Interviewer: A glutamate lies among the tyrosines and hydrophobic side chains of this site, on a GyrI-like domain-containing protein.

The target sequence is MKYQITERNEPERHLAVTRFTTTVAEISTRMGAAFATVFGYLAEHGIDPAGAPTAYYVMGEDTFEVRVGCEVRDPVKPDDPIEPFVLPAAVTLSTVHVGPYDDLPNAYDALGTRAGELGLTLDPMHMWEEYLTGPEVPPNSQRTEIHWPLAA

The starting design, a 91-residue minibinder, is KMSVEQRLFMRMRSFAFEFFFIYMLFDEDDKEEVKSKMNKFYEKVEVLLKEFLESDDPDSEESLEEFMEEFKKLFKEFLSELKELLKKKRQ

Modelled complex:
Amino acid sequence: MKYQITERNEPERHLAVTRFTTTVAEISTRMGAAFATVFGYLAEHGIDPAGAPTAYYVMGEDTFEVRVGCEVRDPVKPDDPIEPFVLPAAVTLSTVHVGPYDDLPNAYDALGTRAGELGLTLDPMHMWEEYLTGPEVPPNSQRTEIHWPLAA
Amino acid sequence: KMSVEQRLFMRMRSFAFEFFFIYMLFDEDDKEEVKSKMNKFYEKVEVLLKEFLESDDPDSEESLEEFMEEFKKLFKEFLSELKELLKKKRQ
């Protein structure tokens, strides 16, 4: 699999998210339910998404903190379980994975290999993804943008 | 390199959108029944995950793929149960 990998200066962004801590066993449904909560809230309150569905991960060893939601034009007020999140500006290695979500680890492996070639160190804990295609797109044509920050 | 759990996390979260799109089709009144089926699914996944992590070589690519094949079977069964439930609610 060939990936187009770029080093990028990602801007600070304002997201409306819900935040949860989860495990491997629960993630396949908790993340989907969390997206439903956020988008349901935005629709109920007349708030238009300003970007694609986004997930921001803090990767622990066996537990994981996840924020899911999307960019918004104006920061939301805290309204449990919805909260504002400032996605930090960062220098990242980034790529777009074209294909099934199940193959996303291939993209992360490619990013790691490229970092090694460039003498760069990736952040072992933080990364985020943007899901560029909807359910109408066949799995082999799904597009997921990955942003993996460099370590400080 | 990511740990075994981190690699599983990245693979298993990939199914979140299939669930999300079905979940959004239920009315709010029905979501507690969906949550009940989710919890039963979690119990099955926890059993499968425990067996995998306690196996002789969970870090091997072969073991990971065997786990993912069994997980996909459980997930497809779970989605089928939700689709059947959705049909009943729309009668």
């Amino acid at each position: 699999m060939k990936y187009q990998i770029t080093e990028r200066n990602e801007p600070e962004r304002h997201l409306a998210v819900t935040r949860f801590t989860t495990t491997v066993a629960e993630i396949s449904t908790r993340m989907g339910a969390a997206f439903a909560t956020v988008f349901g809230y935005l629709a109920e309150h007349g708030i238009d998404p300003a970007g694609a569905p986004t997930a921001y991960y803090v990767m622990g060893e066996d537990t994981f903190e996840v924020r899911v939601g999307c960019e918004v034009r104006d920061p939301v007020k805290p309204d449990d379980p919805i909260e504002p999140f400032v996605l930090p500006a960062a220098v990242t290695l980034s790529t777009v994975h074209v294909g099934p979500y199940d193959d996303l680890p291939n993209a992360y492996d490619a990013l790691g290999t490229r970092a090694g070639e460039l003498g760069l160190t990736l952040d072992p804990m933080h990364m985020w993804e943007e899901y560029l295609t909807g359910p109408e797109v066949p799995p082999n044509s799904q597009r997921t943008e990955i942003h993996w920050p460099l370590a400080a | 390199k990511m740990s075994v759990e981190q690699r599983l996390f990245m693979r298993m979260r990939s199914f979140a959108f299939e669930f999300f799109f079905i979940y959004m089709l239920f009315d709010e009144d029905d979501k507690e029944e969906v949550k009940s089926k989710m919890n039963k699914f979690y119990e099955k996944v926890e059993v499968l995950l425990k067996e995998f992590l306690e196996s002789d070589d969970p870090d091997s690519e072969e073991s990971l793929e065997e786990f993912m094949e069994e997980f996909k079977k459980l997930f497809k069964e779970f989605l089928s149960e939700l689709k059947e439930l959705l049909k009943k609610k729309r009668q």

How does the binder meet that glutamate?

Designer: Its R13 forms a salt bridge with this residue, the target's E129. The binder's first helix supplies most of the interface, with the second and third contributing at the edges. All structures and outcomes here come from computed predictions of the interface, and none is measured.

Interviewer: The first trial changes Y to E at position 42, in the second helix. What happens?

Designer: It outperforms the starting design in silico and becomes the parent sequence, the design to beat. Like the tyrosine, the glutamate hydrogen-bonds to the target's T29, although it also puts a like charge near the target's E26. The binder's A16 and M38 gain contacts with the target's S28 and T29, so closer seating may outweigh the repulsion.

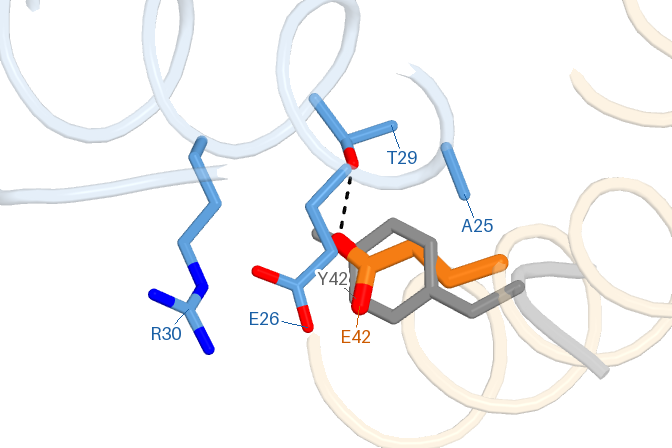
Y to E at position 42, with the old side chain gray, the new one orange, and target residues, including E26 and T29, blue. These views use one predicted model apiece and draw its polar contacts as dashes; a bond that most other predictions lack is treated as absent in the text.

Interviewer: What about F to L at position 17 with F to I at position 21, both in the first helix?

Designer: The pair ties with the parent sequence and is not kept. Leucine still touches the target's F35, Y101 and Y131, losing P53, and isoleucine still meets its P135. Smaller hydrophobic side chains seem adequate here.

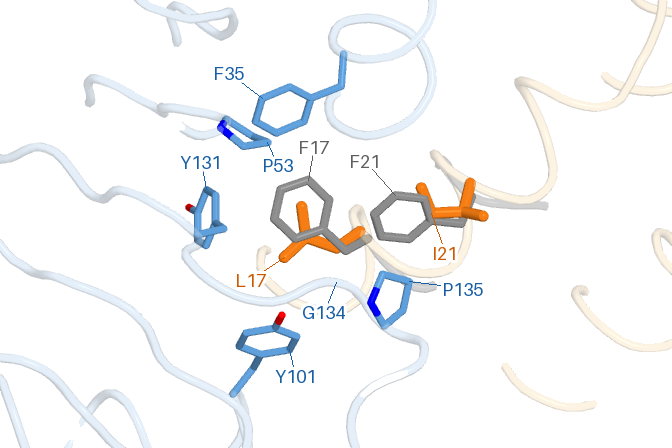
F to L at position 17 and F to I at position 21, near the target's F35, Y101, Y131 and P135.

Interviewer: And R to Y at position 13, midway along that helix?

Designer: This underperforms in silico and is dropped. Arginine hydrogen-bonds to the target's Y57 and pairs with its E129. Tyrosine adds packing on the target's M31 and L104 and hydrogen-bonds to E129, but cannot form a salt bridge. I infer that charge matters more here than extra packing.

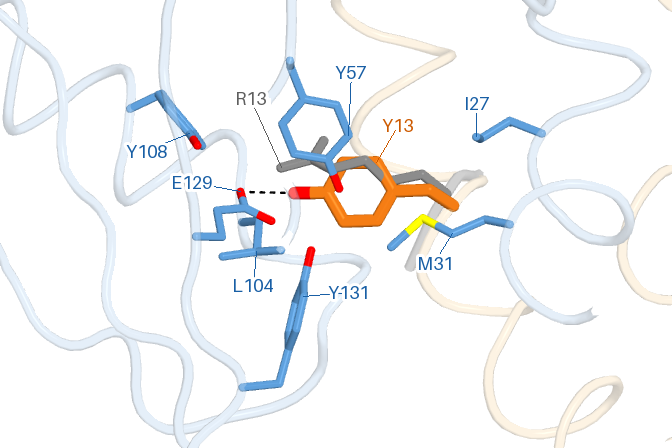
R to Y at position 13, among the target's I27, M31, Y57, L104 and E129.

Interviewer: How does F to Q at position 9, one turn earlier, fare?

Designer: It underperforms by a wide margin in silico, so phenylalanine stays. The ring nestles among the target's V24, I27, Y57, M59 and F64. With glutamine, the prediction cannot place the binder reliably. A polar amide is probably a poor filling for this hydrophobic pocket.

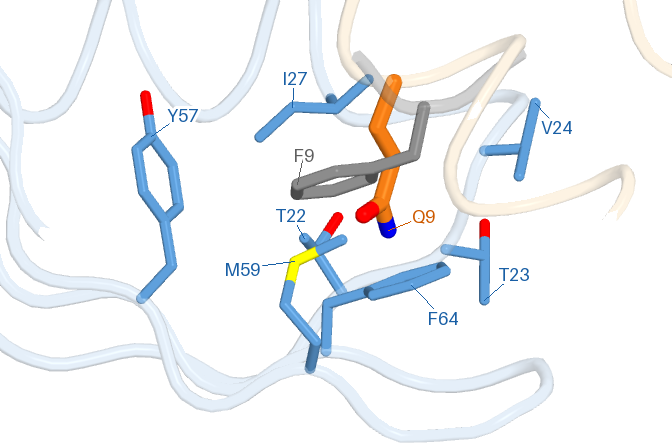
F to Q at position 9, overlaid on the earlier design's pose, with the target's V24, I27, Y57, M59 and F64.

Interviewer: Next door, what does M to Q at position 10 do?

Designer: The predicted result hardly moves, and the parent sequence stands. Glutamine preserves methionine's contact with the target's Y108 and adds P105. This position apparently has room for a polar group.

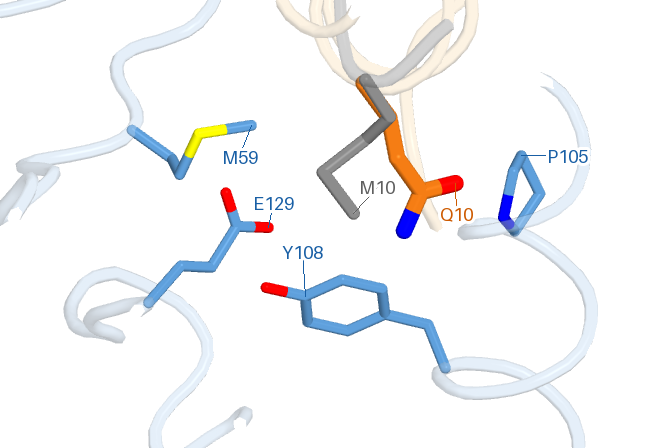
M to Q at position 10, beside the target's P105 and Y108.

Interviewer: Suppose F to I at position 9 comes with F to L at position 71, in the third helix?

Designer: Together they underperform in silico, and both are discarded. Isoleucine retains the target's V24, I27 and F64 but misses Y57 and M59. The binder's F71 only grazes the target's S28, and leucine there makes no lasting contact. An underfilled pocket is the likelier cause, though neither mutation is tested alone.

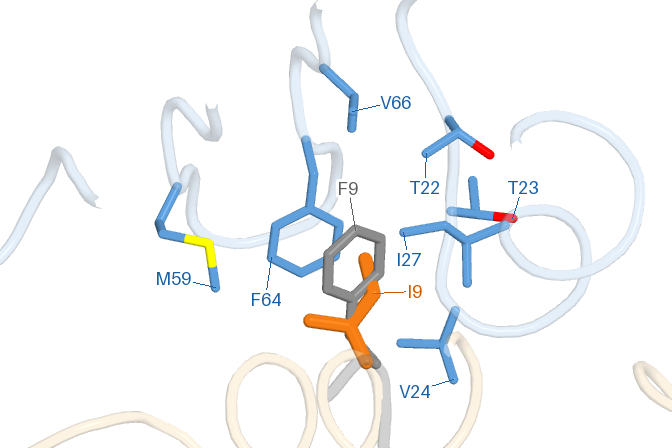
F to I at position 9, with the target's V24, I27, M59 and F64.

Interviewer: Back in the first helix, what of R to A at position 7?

Designer: It comes out level with the parent sequence and is set aside. Alanine gives up a salt bridge to the target's D109, and the binder's R11 loses its bridge to the target's D102. Both look dispensable.

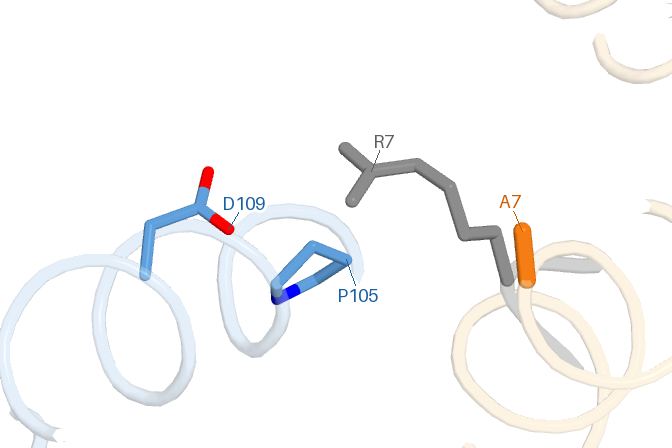
R to A at position 7, near the target's P105 and D109.

Interviewer: Now take S to N at position 3, in the opening loop, with R to K at position 13.

Designer: This pair outperforms the parent sequence in silico and replaces it. Serine only brushes the target's E61, whereas asparagine hydrogen-bonds to its backbone. Lysine keeps the salt bridge to the target's E129 and hydrogen-bonds to Y108 instead of Y57. The binder's M2 also reaches the target's W148. Either mutation, or both, could be responsible.

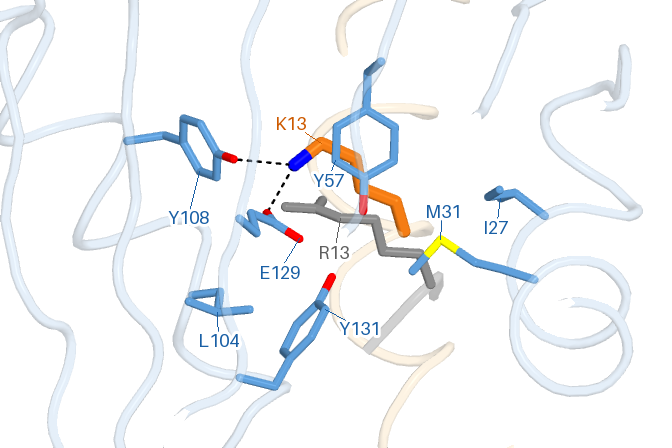
R to K at position 13, with the target's Y57, Y108 and E129.

Interviewer: How about F to L at both position 20, in the first helix, and position 78, in the third?

Designer: There is no clear predicted change, so neither is adopted. L20 still lies against the target's G32, F35 and A36 but falls short of F39, while L78 has a fainter hold on the target's T29. Neither ring appears essential.

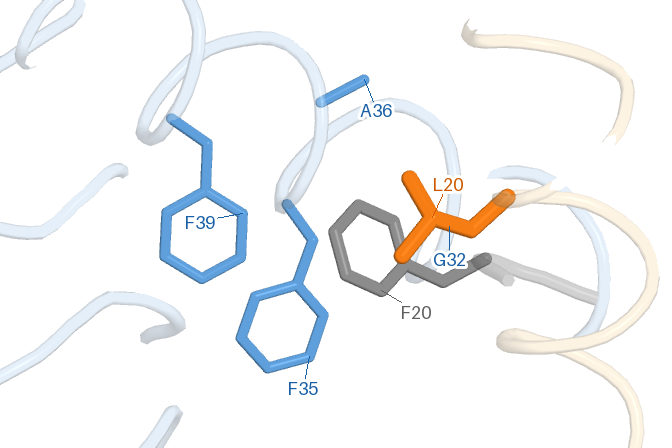
F to L at position 20, against the target's G32, F35, A36 and F39.

Interviewer: And reversing a charge early in the first helix, E to K at position 5?

Designer: That is a draw in silico, and the parent sequence remains. Glutamate sits close to the target's D62, a like charge, and lysine turns that encounter into a salt bridge. Perhaps water screens these charges enough to mute the difference.

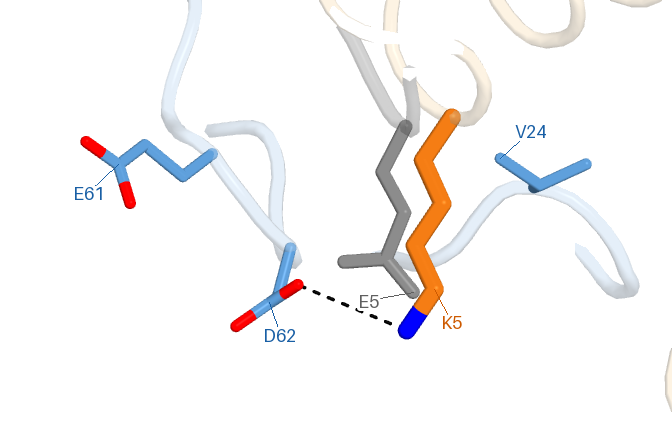
E to K at position 5, near the target's V24, E61 and D62.

Interviewer: What follows from K to Y at position 13 plus M to Q at position 38, in the second helix?

Designer: The variant underperforms heavily in silico and is abandoned. Tyrosine again packs broadly and hydrogen-bonds to the target's E129, at the expense of the salt bridge and the hydrogen bond to Y108. Glutamine touches the target's T29 as methionine does. The earlier tyrosine trial points to the lost charge, though Q38 may add to the damage.

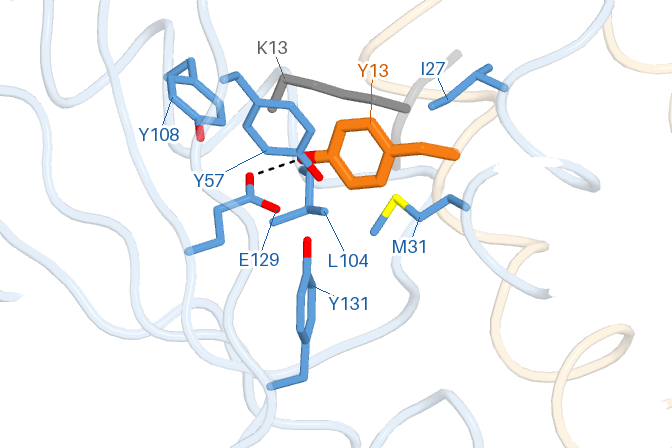
K to Y at position 13, among the target's M31, Y57, L104, Y108 and E129.

Interviewer: Then E to N at position 5 with S to V at position 14, both in the first helix?

Designer: They match the parent sequence in silico and go no further. Asparagine replaces the repulsion with a hydrogen bond to the target's D62. Valine packs on the target's Y101 and L104 but forfeits serine's hydrogen bond to the Y101 backbone. The exchanges may cancel, or simply matter little.

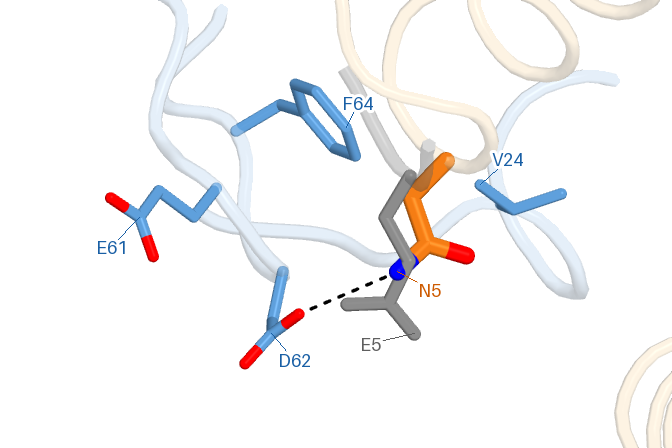
E to N at position 5, with the target's V24, D62 and F64.

Interviewer: What about E to W at position 5 alongside F to L at position 21?

Designer: In silico the combination outperforms the parent sequence, and both mutations carry forward. Tryptophan removes the like charge by the target's D62 and extends onto its V24. Leucine keeps phenylalanine's contacts with the target's Y101, G134 and P135. Since lysine and asparagine also remove the repulsion without a gain, added hydrophobic packing is a plausible reason, but leucine may share the credit.

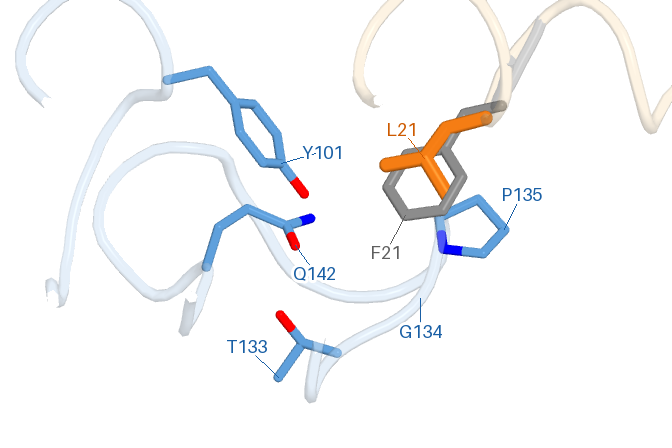
F to L at position 21, beside the target's Y101, G134 and P135.

Interviewer: Consider F to P at position 17 with F to Y at position 20.

Designer: The prediction is about even, and neither is retained. Proline holds on to the target's Y101 and Y131 but loses F35 and P53, and tyrosine loses the target's F39. Proline usually strains a helix, and the contacts do not explain why it is tolerated.

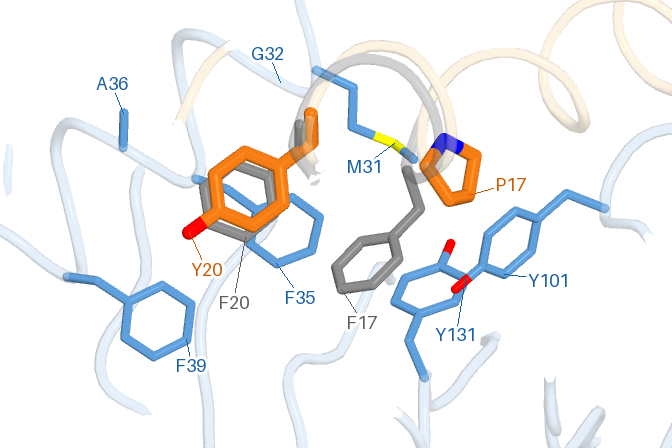
F to P at position 17 and F to Y at position 20, with the target's F35, F39, Y101 and Y131.

Interviewer: And if F to P at position 17 is paired with S to P at position 14?

Designer: That design underperforms in silico, leaving the parent sequence in place. The binder's P17 makes the same reduced contacts, while its P14 adds the target's P105 to serine's contact with L104. Each proline removes a backbone hydrogen-bond donor, so two close together may distort the helix.

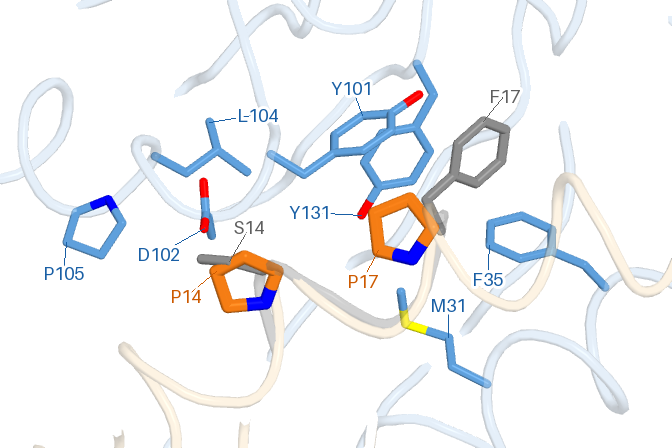
S to P at position 14 and F to P at position 17, near the target's Y101, L104, P105 and Y131.

Interviewer: What does F to Y at position 20 do alone?

Designer: It performs much like the parent sequence in silico and is not taken up. The ring still covers the target's G32, F35 and A36, without F39, and the hydroxyl finds no evident partner.

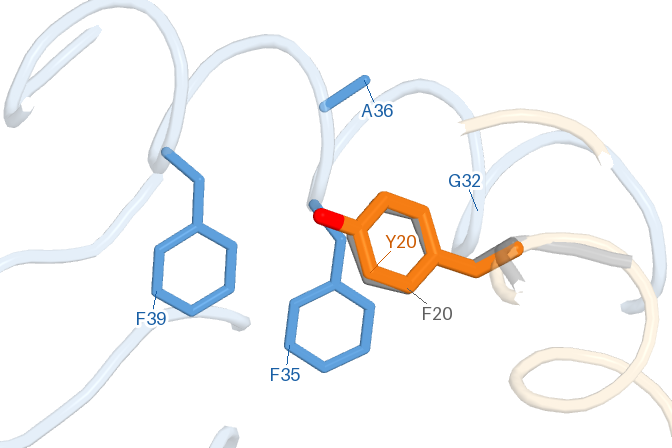
F to Y at position 20, against the target's G32, F35, A36 and F39.

Interviewer: How about E to P at position 32, in the second helix, with S to L at position 55, in a loop?

Designer: The predicted outcome is essentially unchanged, so the parent sequence stays. Neither position keeps contact with the target before or after, which probably explains it.

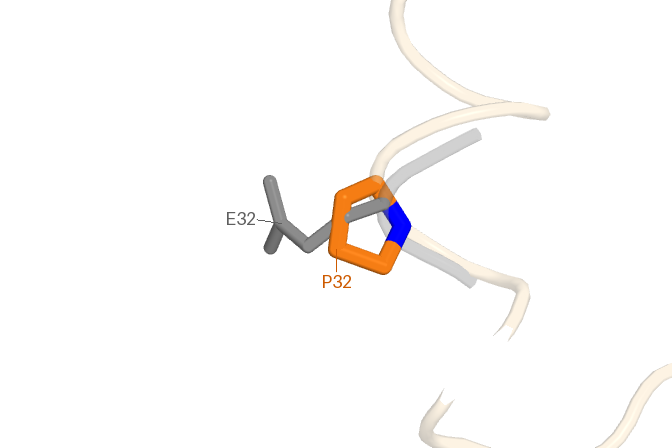
E to P at position 32, with no target residue near enough to draw.

Interviewer: Which design is best overall?

Designer: The one carrying S to N at position 3, E to W at position 5, R to K at position 13, F to L at position 21 and Y to E at position 42. It far outperforms the starting design in silico, with a confidently predicted interface.

Its sequence is KMNVWQRLFMRMKSFAFEFFLIYMLFDEDDKEEVKSKMNKFEEKVEVLLKEFLESDDPDSEESLEEFMEEFKKLFKEFLSELKELLKKKRQ

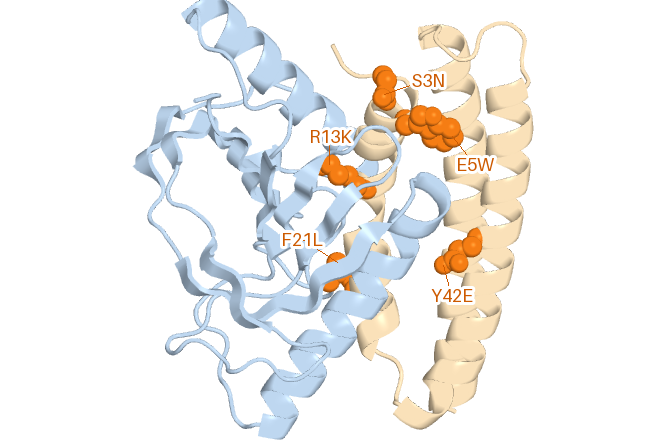
The final complex, with the target pale blue, the binder pale orange and side chains that differ from the start as orange spheres.

Interviewer: So what does this target want from a binder?

Designer: The predictions favor a helix with two anchors: phenylalanine at position 9, filling the target's pocket around I27, Y57, M59 and F64, and lysine or arginine at position 13, facing its E129. Binder positions 17, 20 and 21 extend the hydrophobic face and accept smaller side chains. At the edges, the predictions favor glutamate over tyrosine at position 42 and, with their partner mutations, asparagine at 3 and tryptophan at 5. Salt bridges to the target's D62, D102 and D109 seem to add little. The changes to avoid are a polar or smaller residue at 9, tyrosine in place of the charge at 13, and prolines at both 14 and 17.